Interviewer: The target is a hemerythrin-like domain-containing protein from Pseudomonadota.

Target sequence: MNTKDKHMLDYPQVALAFMNHDHAEFIEMREQLLAALAKEGTTAEVDALLDRLLEHTRTHFGEEERQMREAQFPPYPMHKGEHDRVLTEMEGRVAEWKQGRDAEALRNWMDKAVGDWFVNHVGMMDFVTARFIAATQS

Starting minibinder: MSSETLLEIFEIVFEARIEEMLRRLKKQLRKTAGDEERVRRFLRDIEKALKFFRSVDEEYEKYKRR

This is the structural model for those sequences.
Amino acid sequence: MNTKDKHMLDYPQVALAFMNHDHAEFIEMREQLLAALAKEGTTAEVDALLDRLLEHTRTHFGEEERQMREAQFPPYPMHKGEHDRVLTEMEGRVAEWKQGRDAEALRNWMDKAVGDWFVNHVGMMDFVTARFIAATQS
Amino acid sequence: MSSETLLEIFEIVFEARIEEMLRRLKKQLRKTAGDEERVRRFLRDIEKALKFFRSVDEEYEKYKRR
């Protein structure tokens, strides 16, 4: 069993290709971060991975939100609200890591809290949102 | 966009996901069993999803009445 198998998340493909691409990139970055923490990588290496992950998330959420607005997706405020909550949480966790350098706390959060949220959010809100947007584009 | 087209989109969205969603929810519940913090997060995520789905249903009902 390799490291990839230990951290695999069971999440669905959705109806929009760009979301599937961005979701896969997020998982790759999460796996890189978890691997860096497991081998006790430098604080600079972990900082760079976290900064990349946060910026990737901002960009991905922004594009989802843009398409939700263009499609006039009725529950846009609820989906954006969850995005905003997650970004605030990520920003706080990045700050906590940079202040305290607690690798166990960061690893636990990235493995469990982020992993669980990703599966739930993609499988529920993203799945429905992508179907709606794809249907408006055909 | 016509009301009829939008109603069809809502119906497609609701019909397309239930089997896979249920399978994943069962898997997540088993995975989180015995970890109180993960169970709390799971329940919170489910509650948010239910409110989200209810919001979609409420918009659908408004279009049906128009």

Designer: Every structure and binding effect described here is computed, not measured.

Interviewer: How does the binder fare with Glu20Leu, Ser55Ala and Val56Leu?

Designer: It is superior by the score and becomes the incumbent. Leu20 reaches the target's Phe127, where glutamate had no steady contact. On helix 3, Ala55 keeps serine's contact with target Met78, while Leu56 adds target Phe73 to Pro75. Extra nonpolar packing plausibly helps, though no edit is tested alone.

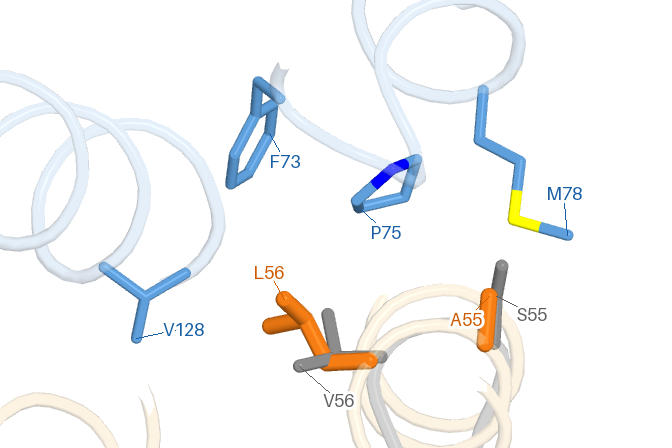
Val56Leu and Ser55Ala beside target Phe73, Pro75 and Met78, with old side chains gray, new ones orange and target residues blue. The close-ups each come from a single predicted structure, whose polar contacts are dashed; some don't hold up in repeat predictions, and the text doesn't count them.

Interviewer: What about Ile12Leu, Arg38Trp and Ala55Gln?

Designer: That candidate is far inferior, with no reliable placement on the target. Tryptophan cannot reproduce Arg38's salt bridge to target Asp116, which may matter, but there are no new contacts to judge.

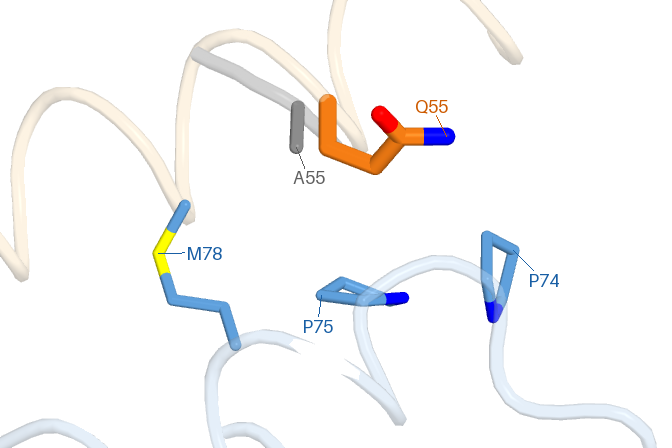
Ala55Gln near target Pro74, Pro75 and Met78.

Interviewer: And Arg38Trp with Arg41His and Leu56Met?

Designer: Again far inferior by the score, and the docking is uncertain. These helix 3 positions previously touched target Lys112, Asp116, Ala113, Phe73 and Pro75. The recurring Arg38Trp is a suspect, without being isolated.

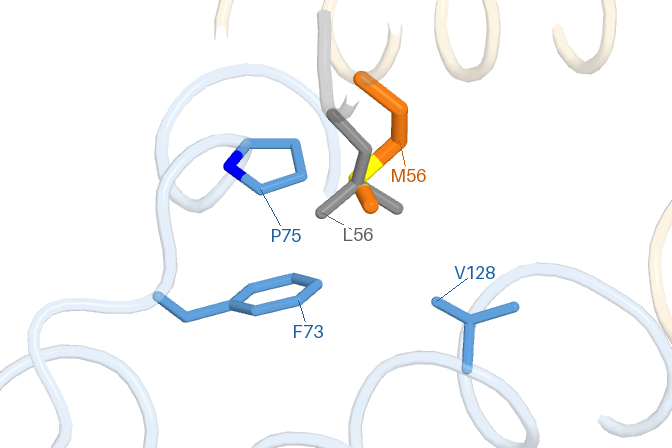
Leu56Met near target Phe73, Pro75 and Val128.

Interviewer: Suppose we take Ala16Asn, Leu25Val and Phe52Asp?

Designer: The score puts it far below the incumbent, and no dependable pose emerges. The binder's Phe52 sat among target Phe73, Pro75, Met78, His79, Met125 and Val128. Burying a charge in that largely greasy pocket is probably costly.

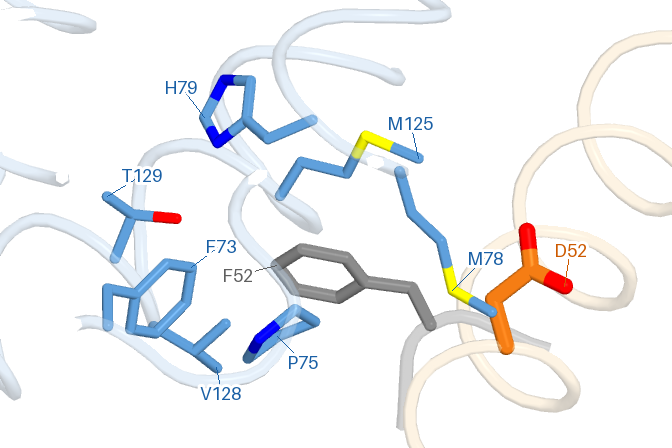
Phe52Asp, laid onto the earlier design's pose, amid target Phe73, Met78, Met125 and Val128.

Interviewer: How about Phe10Leu, Lys48Asn and Phe52Met?

Designer: This one is superior, and all three edits carry forward. Flexible, nonpolar Met52 keeps the pocket contacts except target Met78. Asn48 hydrogen-bonds to target Glu82, replacing lysine's salt bridge but also removing a positive charge beside target Arg85, perhaps a useful trade. On helix 1, Leu10 retains target Phe132 and releases Pro74.

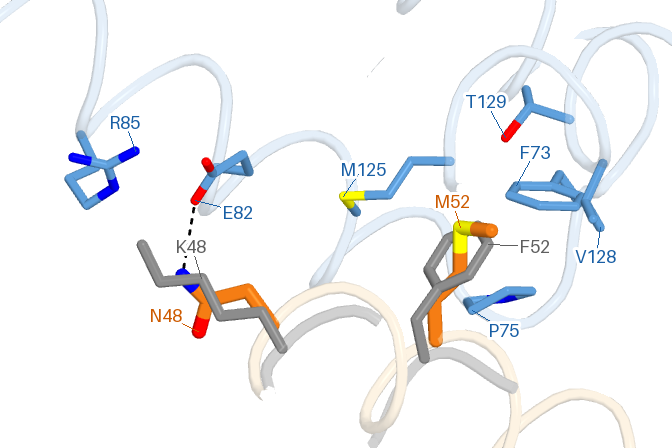
Phe52Met and Lys48Asn with target Phe73, Glu82, Arg85 and Met125.

Interviewer: What comes of Arg24Gly, Asp35Gln and Glu59Tyr?

Designer: A far inferior candidate. Glycine gives up Arg24's salt bridge to target Asp10 and its packing against Tyr11 and Pro12, and may also loosen the binder's helix 2. Gln35 finds no steady partner, while Tyr59 simply keeps touching target Pro74.

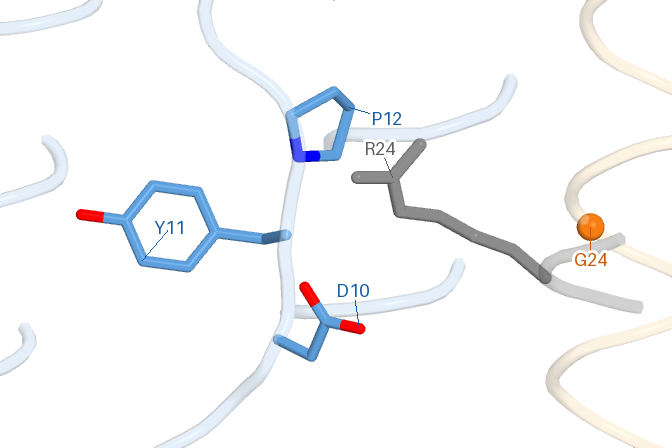
Arg24Gly beside target Asp10, Tyr11 and Pro12.

Interviewer: And Glu8Arg, Ala16Val and Glu59Ala?

Designer: Superior by the score, so this is the new incumbent. The contacts hardly explain why. Position 8 still has no steady partner, Val16 in the binder's loop still meets target Phe127, and Ala59 still meets target Pro74. Elsewhere, binder Asp35 gains a salt bridge to target Lys112, while binder Arg24 loses its own to Asp10.

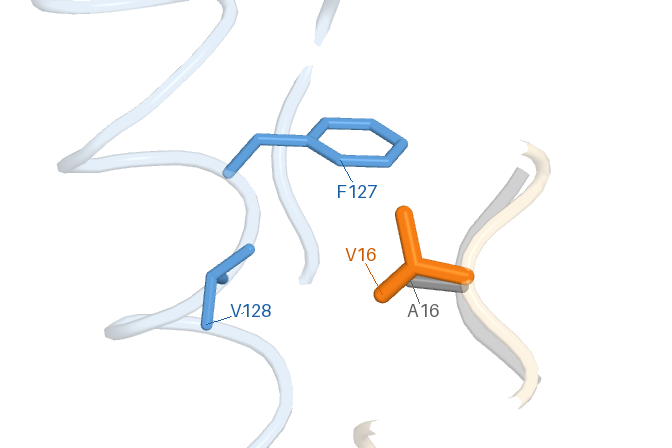
Ala16Val next to target Phe127 and Val128.

Interviewer: Where do Ile12Ser, Arg41Asn and Arg44Asp land?

Designer: They are inferior to the incumbent. Ser12 hydrogen-bonds to target Arg131, which isoleucine only grazed, but the shorter residues at 41 and 44 lose target Ala113 and Arg85. Two salt bridges elsewhere also disappear. The new hydrogen bonding apparently cannot compensate.

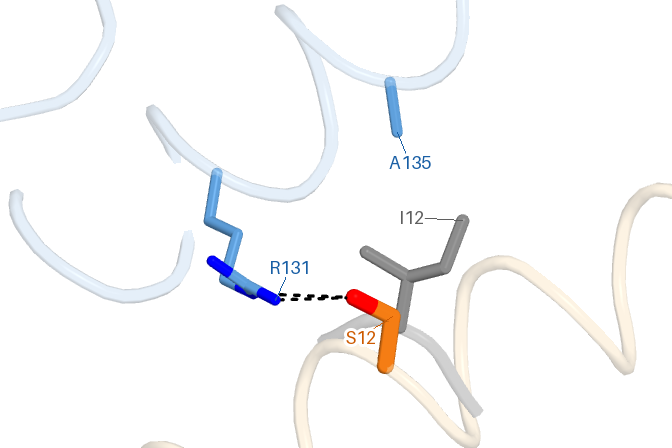
Ile12Ser near target Arg131 and Ala135.

Interviewer: What happens with Arg41Glu, Ile46Thr and Met52Pro?

Designer: The result is far inferior, with no trustworthy pose. Proline probably disrupts helix 3 just where Met52 filled the pocket. Threonine is also smaller and more polar than the isoleucine that lay against target Met124.

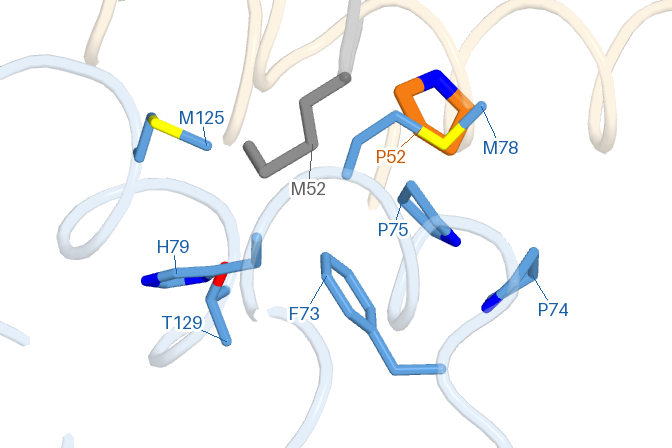
Met52Pro, laid onto the earlier design's pose, near target Phe73, Pro75 and Met125.

Interviewer: Consider Gln28Tyr, Asp45Tyr and Ala59Val.

Designer: By the score, that is far inferior. Tyr45 touches more of the target, including Trp117, His121 and Met125, but forfeits aspartate's salt bridge to Arg85 and hydrogen bond to Asn120. Tyr28 also drops a hydrogen bond to Asn120, turning to target Asp116, while Val59 stays on target Pro74. The original polar pairings may be worth more than added bulk.

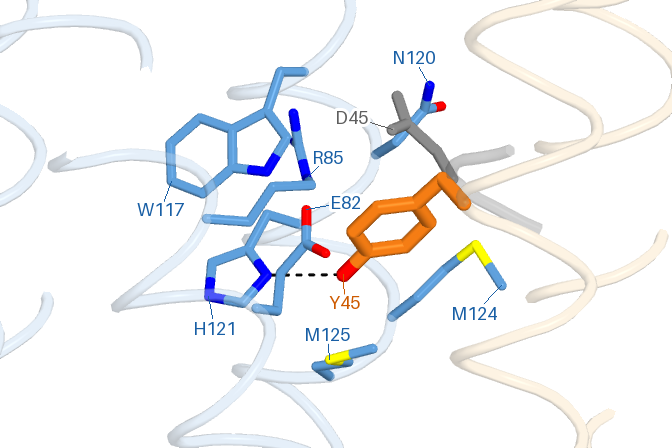
Asp45Tyr among target Arg85, Trp117, Asn120 and His121.

Interviewer: How do Leu6Gln, Ile9Tyr and Arg44Leu compare?

Designer: They fall far short of the incumbent. Polar Gln6 only brushes target Phe132, where leucine packed, and Leu44 loses target Arg85. Tyr9 keeps isoleucine's partners, target Phe132, Ala135 and Thr136. Salt bridges from binder Asp35 and Asp45 also vanish, so the cost may be spread around.

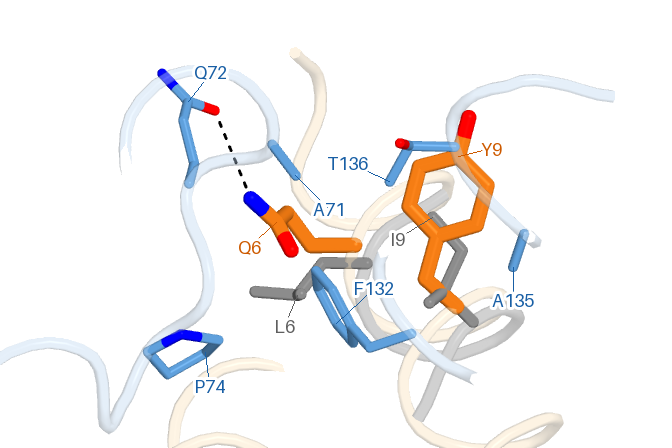
Ile9Tyr and Leu6Gln near target Phe132, Ala135 and Thr136.

Interviewer: And Leu6Ala, Leu10Ile and Gln28Ala?

Designer: That combination is inferior, and the binder shifts. Ile10 adds target Val128 and Arg131, but Ala6 leaves target Phe132, and binder Ile9 loses all three partners. Ala28 gives up target Val119 and Asn120. The trimmed side chains may have been holding the helices in place.

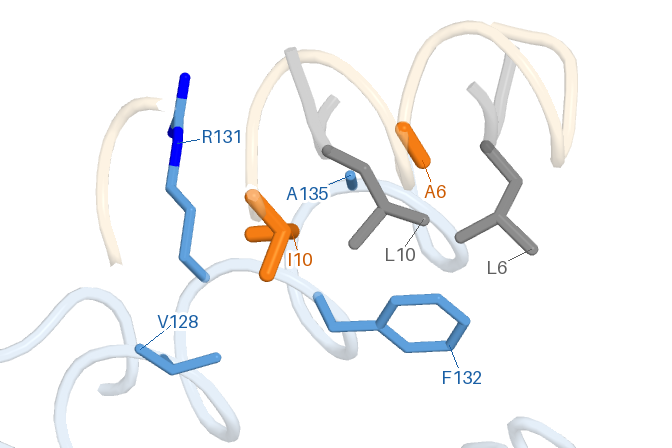
Leu10Ile and Leu6Ala, with the old binder laid onto the new pose, near target Val128, Arg131 and Phe132.

Interviewer: What of Gln28His, Asn48Gln and Met52Phe?

Designer: The score rates it inferior. Phe52 regains target Met78, but His28 trades target Val119 and Asn120 for Asp116, and Gln48 touches target Glu82 without asparagine's hydrogen bond. Phenylalanine served in earlier incumbents, so I suspect the lost hydrogen bonds.

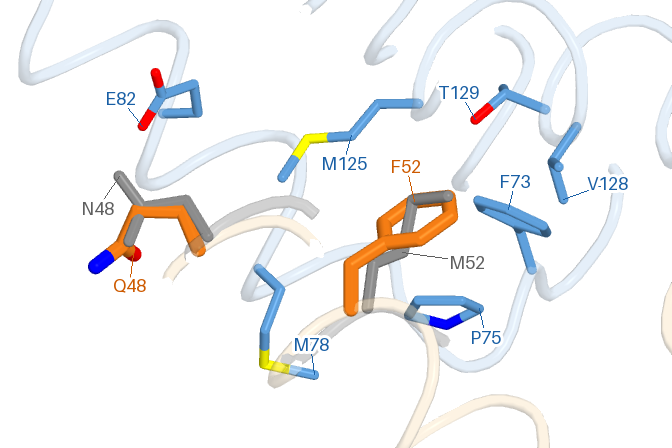
Met52Phe and Asn48Gln with target Phe73, Met78 and Glu82.

Interviewer: Take Met21Val, Arg24His and Met52Tyr.

Designer: Far inferior, although Tyr52 adds hydrogen bonds to target His79 and Thr129. Val21 loses target Met124, and His24 leaves target Pro12 to settle around Val119 and Gly123. Either the helix 2 changes or a buried hydroxyl could be responsible.

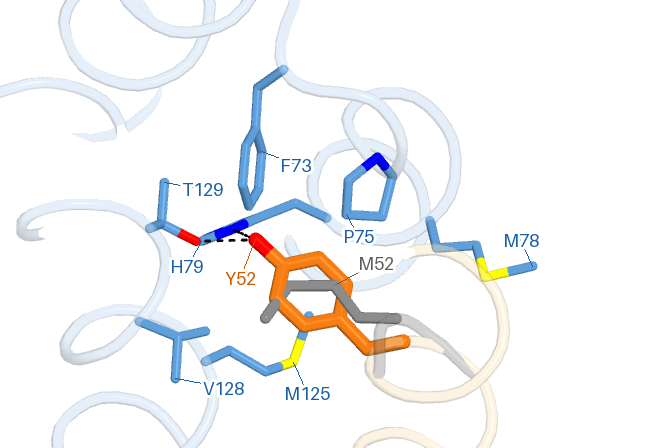
Met52Tyr among target Phe73, His79, Met125 and Thr129.

Interviewer: What about Met21Arg, Arg24Lys and Leu56Val?

Designer: This candidate is far inferior too. Charged Arg21 abandons the target's nonpolar Met124, and Lys24 holds neither target Pro12 nor Val119, so positive charge alone seems insufficient there. Val56 keeps target Pro75, which points suspicion toward helix 2.

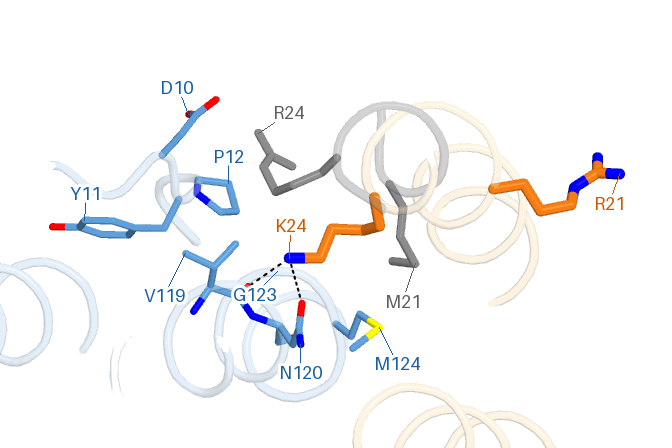
Arg24Lys and Met21Arg near target Pro12, Val119 and Met124.

Interviewer: And Arg24Gln, Arg44Gln and Phe53Trp?

Designer: Inferior by the score. Gln24 swaps target Pro12 and Val119 for Gly123, and Gln44 loses target Arg85. Trp53 gains a hydrogen bond to the backbone of target Met124 but lets go of Val128. The lost packing may outweigh that bond.

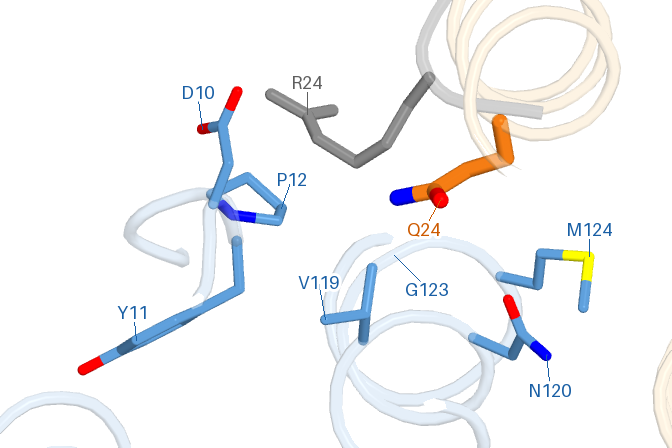
Arg24Gln near target Pro12, Val119 and Gly123.

Interviewer: How do Leu10Val, Ile12Val and Leu56Ala do?

Designer: They prove inferior. Val12 now lies against target Val128, Arg131 and Phe132, but Val10 loses Phe132, and Ala56 scarcely reaches target Pro75. The binder's Leu6 and Ile9 also shed contacts, suggesting that shorter side chains seat helix 1 less well.

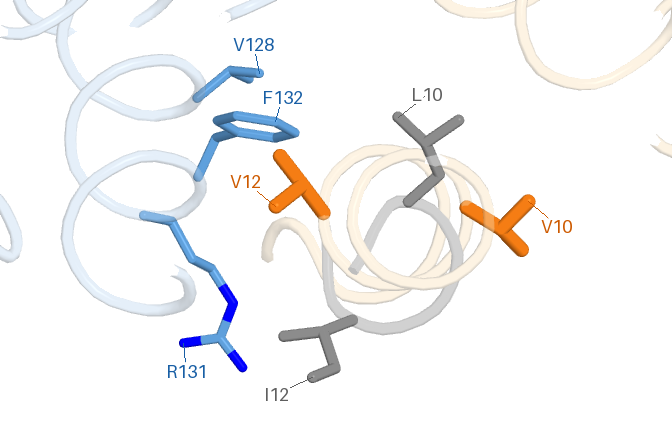
Ile12Val and Leu10Val, with the old binder laid onto the new pose, near target Val128, Arg131 and Phe132.

Interviewer: Which design stands best overall?

Designer: The incumbent carrying Glu8Arg, Phe10Leu, Ala16Val, Glu20Leu, Lys48Asn, Phe52Met, Ser55Ala, Val56Leu and Glu59Ala. It is far superior to the start by the score, with a confidently predicted interface.

Its sequence: MSSETLLRILEIVFEVRIELMLRRLKKQLRKTAGDEERVRRFLRDIENALKMFRALDEAYEKYKRR

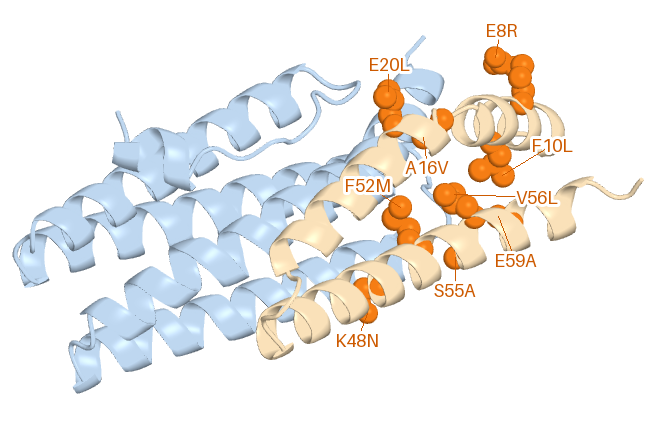
The whole final complex, target pale blue and binder pale orange, with side chains that differ from the start as orange spheres.

Interviewer: So what does this target want from a binder?

Designer: The predictions favor nonpolar packing bordered by specific polar pairs. Binder Met52 fills the pocket around target Phe73 and Met125, with Ala55, Leu56 and Ala59 alongside. Binder Met21, Leu25, Ile46, Ala49 and Phe53 cover target Met124, while Leu6, Ile9, Leu10 and Val13 gather around target Phe132.

At the edges, they favor the binder's long Arg24 against target Pro12 and Val119, Gln28 and Asp45 bonding to target Asn120, Arg38 paired with target Asp116, and Asn48 with target Glu82.

They disfavor candidates with aspartate, proline or tyrosine at binder position 52, aromatics at 28, 38 or 45, replacements for Met21 or Arg24, or trimmed leucines on helix 1. Because edits come in groups, each preference is an inference, and extra contacts alone do not ensure stronger predicted binding.